# A nanobody against a Flavobacteriales sulfurtransferase

The target was a sulfurtransferase from Flavobacteriales, or possibly one domain of it. The binding site was a mostly helical surface combining nonpolar and polar side chains.

Target sequence: MISKKISPNELTDLIHNKSDISIVDIRELYEIENDGKLDSSIHIPMGELVNKLGDIPPAEKIIFHCKSGNRSENILNFLMMNNLYQENYFTLEGGFSAIKKK

Starting nanobody: QVQLQESGGGLVQAGGSLRLSCAASGRISSSAILGWYRQAPGKERELVATITGNGNPNYADSVRGRFTIARDNAKNTVYLQMNSLNPEDTAVYYCNARQFDLEYEEPQSYWGQGTQVTVSS

Predicted starting complex, target first:
Amino acid sequence: MISKKISPNELTDLIHNKSDISIVDIRELYEIENDGKLDSSIHIPMGELVNKLGDIPPAEKIIFHCKSGNRSENILNFLMMNNLYQENYFTLEGGFSAIKKK
Amino acid sequence: QVQLQESGGGLVQAGGSLRLSCAASGRISSSAILGWYRQAPGKERELVATITGNGNPNYADSVRGRFTIARDNAKNTVYLQMNSLNPEDTAVYYCNARQFDLEYEEPQSYWGQGTQVTVSS
């Protein structure tokens, strides 16, 4: 199973439309301090994610992002291998950097 | 690197109980997923139960309600309480640890050597 992706434009539209989504920022705190974060996102650093999946508000789409997209894809693949994946899990294509460039 | 050591296997009559223990040592994350797998003769290794660092268990359908997985994070030890055993539970039981290495951004999986559980009718 390959993790599903959402483009930056799709995410922007979902946010503007106030769609039923949860956005999970898996970056480290220093990355947020340096680069900022989406106001609507929930911060769960990647090393804590397996233990904190239950803290994510239920939503039609749950979107995980890191800086460039690589970490979020890798952790979702890990979740799939360990029966912790749900079909409404997505990664943000290009990560936070792709949104910040807009 | 992680090392896993199982104990508690043995011979038990049908309907009986056993408790398996697995001590993990080495570089193990608090977010590691610990678990038990089993392999009967002539069959593939199959999942029995897993448990996350915050205590969320997952069970194979064949053992749900009879087996209980628990972990002690202070001792890095995972337990499998096996009740209402039947001969189909006879297998080598393997401890497993799976974690995501944050430095190398890759999955890691470690296995114990296994402990034999034999359920006589």
């Amino acid at each position: 199973m390959i993790s599903k992706k959402i483009s930056p434009n799709e995410l922007t539209d979902l946010i503007h439309n106030k769609s039923d989504i949860s956005i999970v920022d898996i970056r480290e705190l220093y990355e947020i301090e340096n680069d900022g974060k989406l106001d609507s996102s929930i911060h769960i650093p990647m090393g804590e994610l397996v233990n904190k999946l239950g803290d994510i508000p239920p939503a039609e789409k749950i979107i995980f992002h890191c800086k460039s997209g690589n970490r979020s894809e890798n952790i979702l693949n890990f979740l799939m291998m360990n029966n912790l994946y749900q079909e409404n899990y997505f990664t943000l294509e290009g990560g936070f950097s792709a949104i910040k460039k807009k | 690197q992680v090392q896993l050591q199982e104990s508690g296997g043995g011979l038990v009559q049908a309907g009986g109980s056993l408790r398996l223990s697995c001590a993990a040592s080495g570089r193990i994350s608090s977010s590691a997923i610990l678990g038990w797998y089993r392999q009967a003769p002539g069959k593939e290794r199959e999942l029995v139960a897993t448990i996350t660092g915050n205590g969320n268990p997952n069970y194979a359908d064949s053992v749900r309600g009879r087996f209980t997985i628990a972990r002690d994070n202070a001792k890095n030890t995972v337990y499998l309480q096996m009740n209402s055993l039947n001969p189909e539970d006879t297998a080598v039981y393997y401890c497993n640890a799976r974690q995501f290495d944050l430095e190398y951004e890759e999955p890691q999986s470690y296995w114990g050597q296994g402990t034999q559980v034999t359920v006589s009718s």

Residues are numbered sequentially along each chain, without an antibody numbering scheme. Every structure and outcome here reflects a model's prediction, not a laboratory measurement.

At the start, the binder's CDR1 and CDR2 loops hydrogen-bonded to target Gly47 and Asn51 and rested against Val50, Phe78, Asn82 and Leu84. CDR3 covered target Met46, Gly47, Arg71, Asn74, Ile75 and Phe78.

## CDR3 and the helical face

The first mutant combined S29T, E105N and P107G. Binder Ser29 had no steady contact, Glu105 lay against target Arg71, and Pro107 against Phe78. The model indicated a stronger interface, and this became the best design so far. Asn105 stayed against Arg71 and hydrogen-bonded to target Asn74 through both backbone and side chain. Thr29 found no steady partner, Gly107 only grazed Phe78, and binder Ser31 lost its bond to target Asn51. The bonds to Asn74 plausibly drove the gain, but no swap was tested separately.

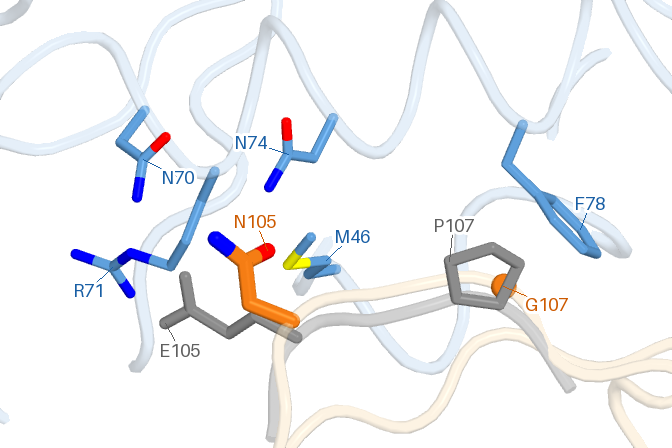
E105N and P107G near target Arg71, Asn74 and Phe78, with old side chains gray, new ones orange and target residues blue. Throughout, dashed lines are the polar contacts of just the one model drawn; the discussion ignores those that don't recur across predictions.

R98Y replaced a binder arginine that leaned on target Phe78. With this swap, the nanobody was predicted to bind far worse. No reliable placement emerged, leaving the cause uncertain. A rigid ring may not fit where a flexible, charged chain had lain.

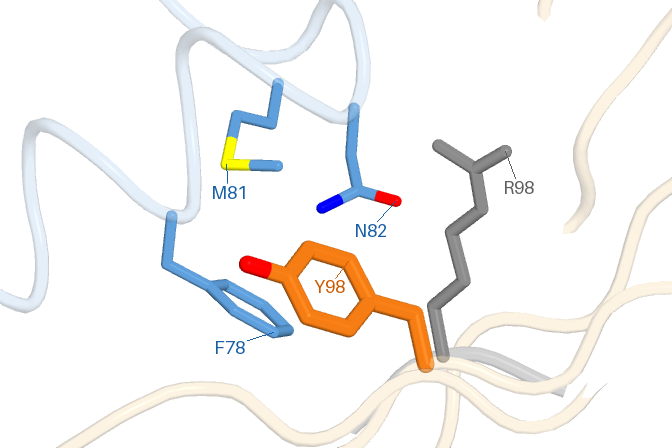
R98Y beside target Phe78, Met81 and Asn82.

L102T altered the binder leucine resting on target Met46 and Gly47. Taken on its own, it appeared neutral for predicted binding and was not kept. Thr102 retained Met46 but left Gly47, while binder Ile33 lost a contact it had picked up with target Leu84. These contacts apparently mattered little.

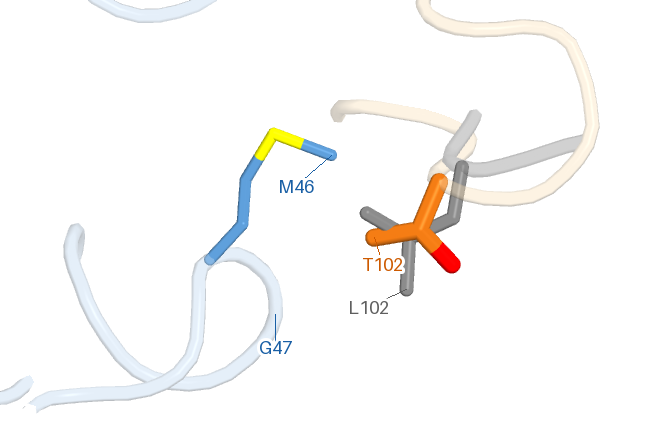
L102T beside target Met46 and Gly47.

## The contacts at Asn51 and Met46

N54Y changed a binder asparagine that sat against target Asn51, with hydrogen bonds involving each residue's backbone. The model reported a much weaker interface. Tyr54 still touched Asn51, but those bonds vanished, as did the bond from binder Gly53 to Asn51 and the side-chain bond from binder Asn105 to target Asn74. The ring probably could not replace the small amide and shifted the whole nanobody.

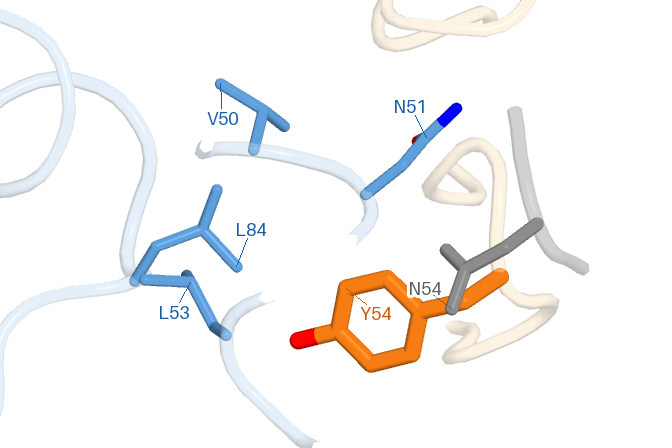
N54Y near target Val50, Asn51 and Leu84.

The next mutant carried N54M, F100G and L102I. Binder Asn54 had bonded to target Asn51, Phe100 had nestled among Met46, Asn74, Ile75 and Phe78, and Leu102 had touched Met46 and Gly47. With all three swaps, binding was expected to be far worse. The model could not place the binder with confidence. Losing either the amide or the aromatic ring could have been responsible.

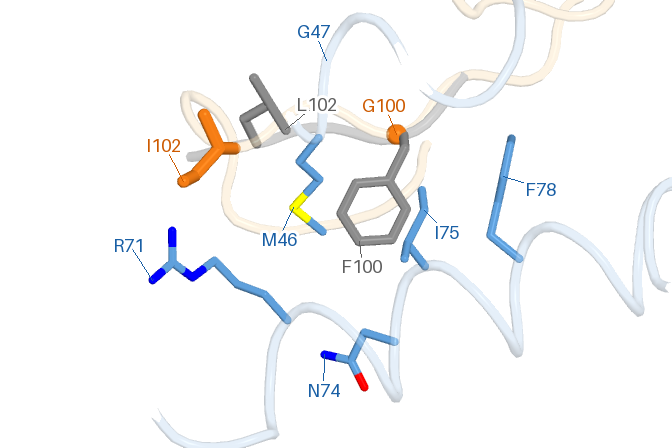
L102I and F100G, overlaid on the earlier design's pose, near target Met46, Gly47, Asn74, Ile75 and Phe78.

L102I was then made alone, again replacing the leucine on target Met46 and Gly47. In isolation it appeared to leave predicted binding about level, and leucine stayed. Ile102 touched only Gly47. This tolerance suggested that the preceding loss arose at binder position 54, position 100 or both.

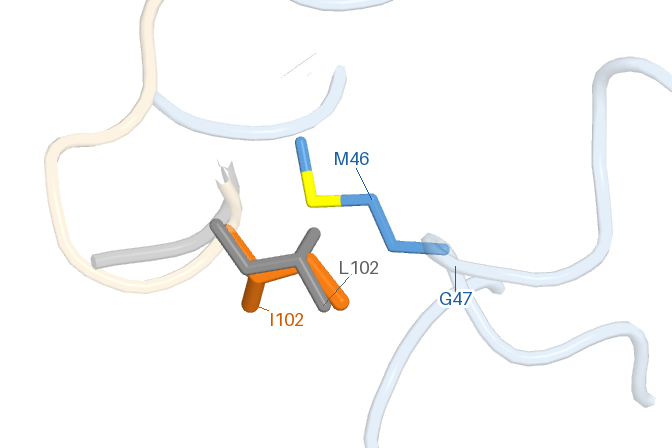
L102I beside target Met46 and Gly47.

## CDR2 and its neighboring loops

G53T added a side chain to the binder glycine whose backbone bonded to target Asn51. According to the model, the interface weakened. Thr53 scarcely reached Asn51, the backbone of binder Asn54 lost its bond there, and binder Ile33 and Thr52 came away from target Leu84. Glycine probably allowed a close approach or a backbone shape that branched threonine could not.

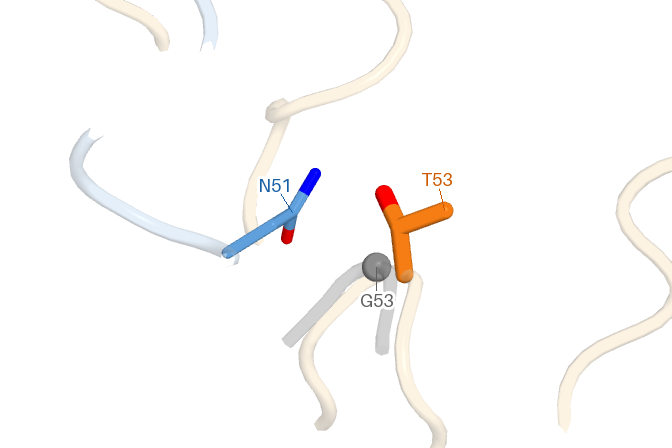
G53T beside target Asn51.

T52L replaced a binder threonine that by now touched target Val50 and Leu84. This mutant was predicted to bind better and became the best design so far. Leu52 contacted Leu84 but not Val50, so the gain did not come from reaching more residues. A longer, wholly nonpolar side chain may simply have suited the target leucine better.

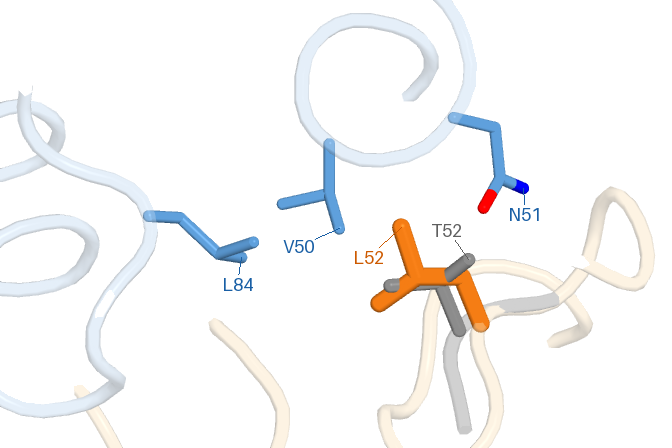
T52L near target Val50, Asn51 and Leu84.

S31T added a methyl group to the binder serine that hydrogen-bonded to the backbone of target Gly47. By itself, it appeared to disfavor binding in the prediction. Thr31 rested against target Asn51 and no longer bonded to Gly47. Although the hydroxyl remained, the methyl probably turned it away from its partner.

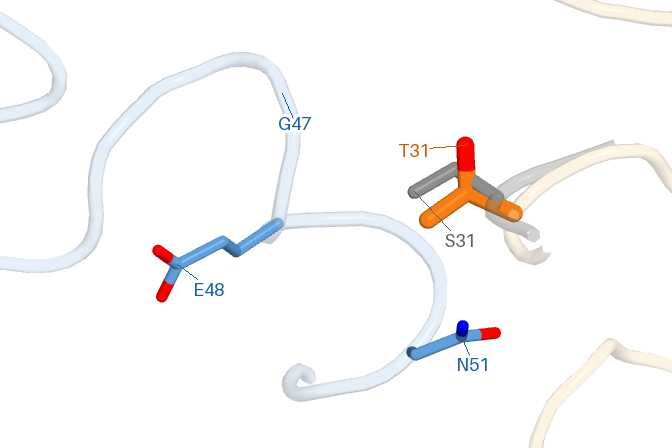
S31T near target Gly47, Glu48 and Asn51.

L52F, G53A and N54Q together altered the binder leucine on target Leu84 and the glycine and asparagine bonded to Asn51. The modelled interface was much weaker. No dependable binding arrangement was found. Each swap enlarged a residue, which may have crowded the loop, but their effects could not be separated.

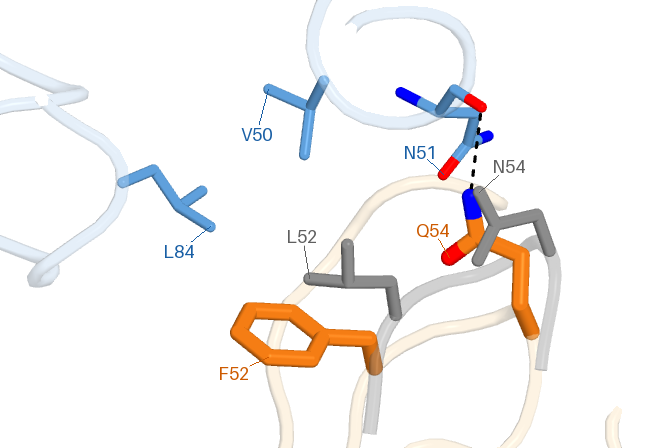
L52F and N54Q near target Val50, Asn51 and Leu84.

I33Y replaced the binder isoleucine lying against target Val50, Phe78 and Asn82. With tyrosine there, the nanobody was expected to bind far worse. The prediction settled on no trustworthy complex. The ring was perhaps too large, and its hydroxyl too polar, for this mostly nonpolar patch.

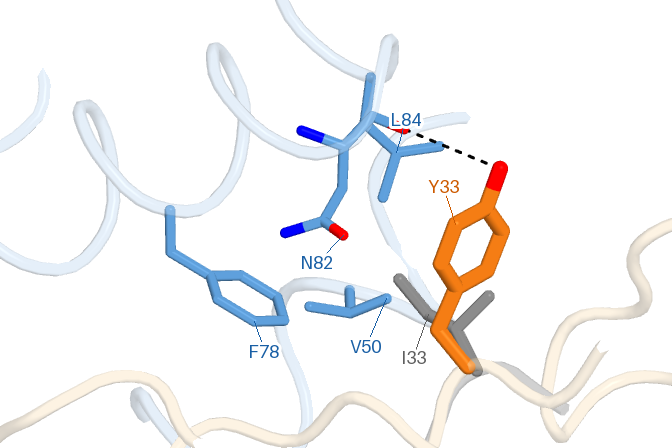
I33Y among target Val50, Phe78, Asn82 and Leu84.

Another mutant joined L52F and G53A with N105H. Binder Leu52 had touched target Leu84, Gly53 had bonded to Asn51, and Asn105 had lain against Arg71 while bonding to Asn74. Taken as a set, the swaps appeared to disfavor predicted binding strongly. The binder's position was again uncertain. L52F and G53A were shared with the previous triple mutant, casting suspicion on that pair without clearing histidine.

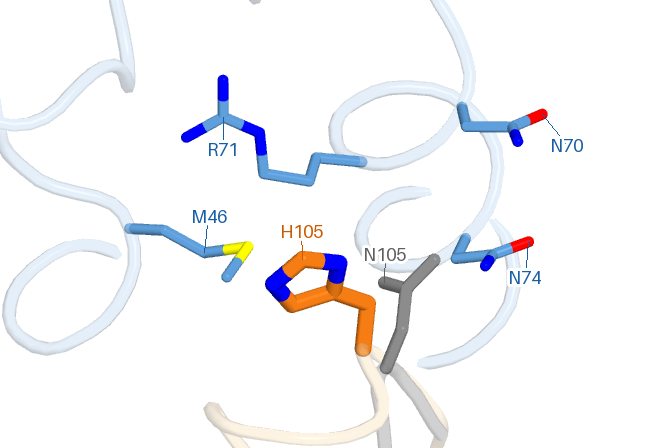
N105H near target Met46, Asn70, Arg71 and Asn74.

## The surface around Met46 and Phe78

L102D put a negative charge in place of the binder leucine on target Met46 and Gly47. The model pointed to a weaker interface. Asp102 still touched Met46 but lay close to target Glu28. Since threonine and isoleucine had been tolerated, repulsion between the carboxylates was the likeliest cause.

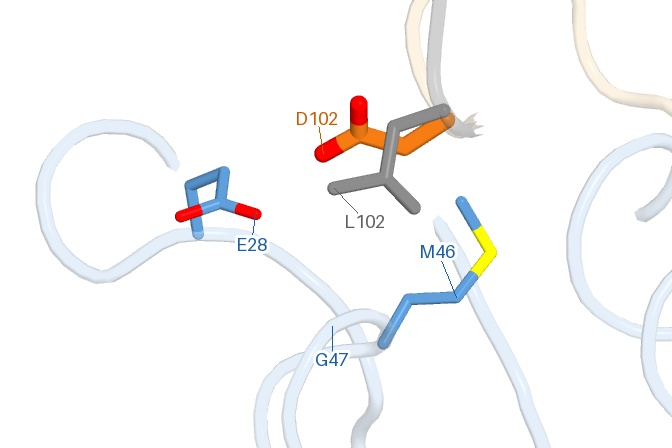
L102D near target Glu28, Met46 and Gly47.

L102T was revisited, now with Leu52 present, removing the same binder leucine from target Met46 and Gly47. The mutant was predicted to bind about equally well and was set aside. Thr102 again touched only Met46, supporting the view that a small, uncharged residue sufficed here.

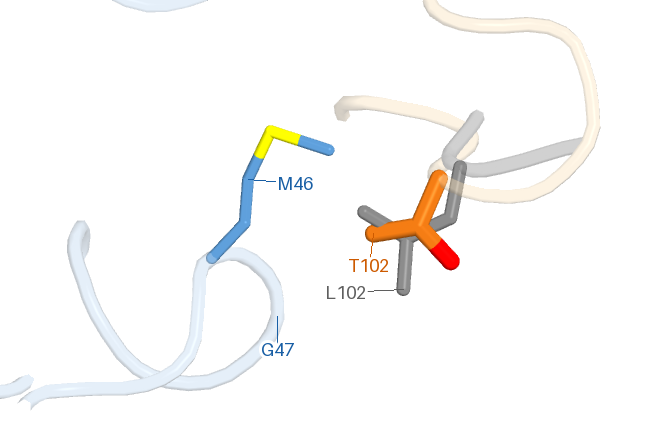
L102T next to target Met46 and Gly47.

Q99N shortened a binder glutamine that only brushed target Phe78. Considered alone, it appeared to reduce predicted binding. Asn99 brushed Phe78 just as lightly, so the contacts did not explain the result.

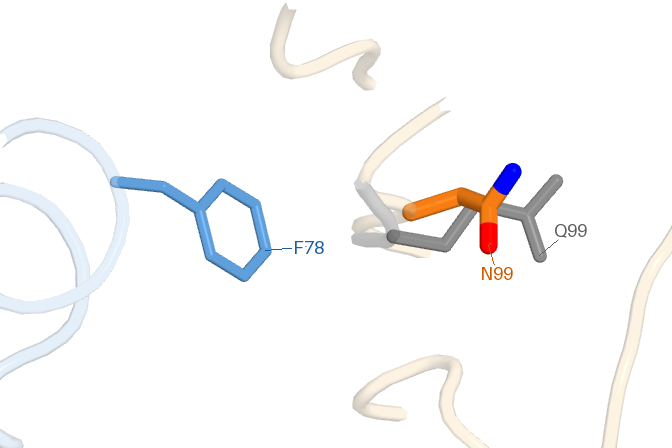
Q99N near target Phe78.

I33N placed an amide where the binder isoleucine met target Val50, Phe78 and Asn82. In the model, the interface weakened greatly. No convincing placement was obtained. Both a larger aromatic residue and a similarly sized polar one had now fared badly, suggesting a need for compact, nonpolar bulk.

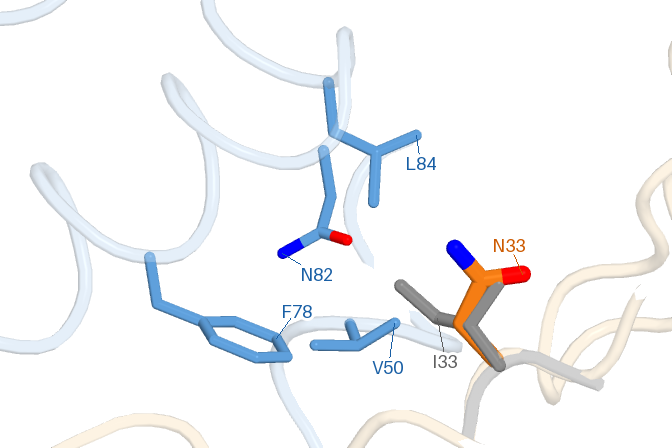
I33N, overlaid on the earlier design's pose, among target Val50, Phe78, Asn82 and Leu84.

L102K brought a positive charge to the position where the binder leucine touched target Met46 and Gly47. With this swap, binding was expected to be about the same, and leucine was retained. Lys102 kept the Met46 contact and formed a salt bridge with target Glu28. The cost of drawing charged groups out of water may have offset their attraction.

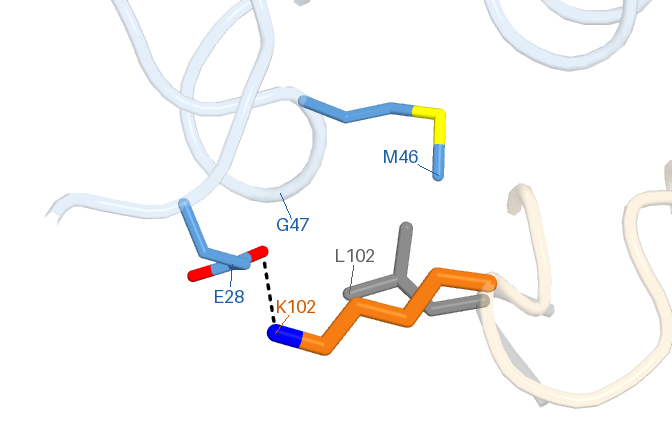
L102K near target Glu28, Met46 and Gly47.

## The interface as a whole

The best design overall carried S29T, T52L, E105N and P107G. It was predicted to bind far better than the starting nanobody, although the model was only moderately confident in its interface.

Final nanobody: QVQLQESGGGLVQAGGSLRLSCAASGRITSSAILGWYRQAPGKERELVATILGNGNPNYADSVRGRFTIARDNAKNTVYLQMNSLNPEDTAVYYCNARQFDLEYNEGQSYWGQGTQVTVSS

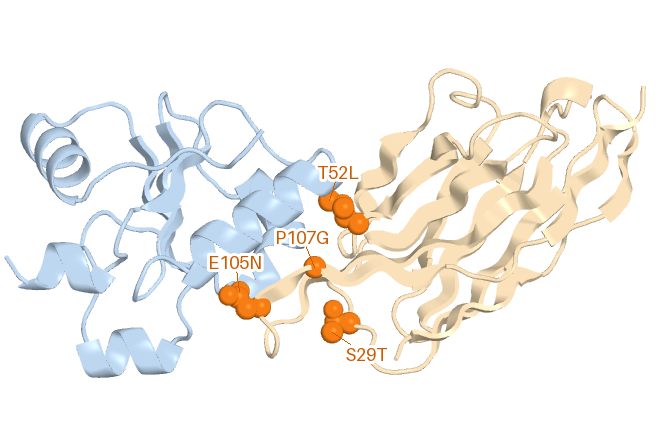
The final complex, with the target pale blue, the binder pale orange and side chains that differ from the start as orange spheres.

The predictions favored small binder residues at the polar contacts: Ser31 bonded to the backbone of target Gly47, and Gly53 and Asn54 to Asn51, assisted by the backbone of Ser30. Enlarging position 31, 53 or 54 was unfavorable. Binder Asn105 complemented target Asn74, though its benefit was seen only alongside other swaps.

On the nonpolar surface, they favored aliphatic side chains: binder Ile33 against target Val50 and Phe78, and binder Leu52 against target Leu84. Binder Phe100 covered target Met46, Ile75 and Phe78, but its contribution was never isolated. Binder Arg98, which ended against target Asn82, and Gln99 were both preferred to the replacements tried.

Binder position 102 accepted nonpolar, small polar and positive side chains without a predicted gain. The predictions argued against a negative charge there, near target Glu28, against tyrosine or asparagine at binder position 33, and against any swap that disturbed the hydrogen bonds between CDR2 and target Asn51.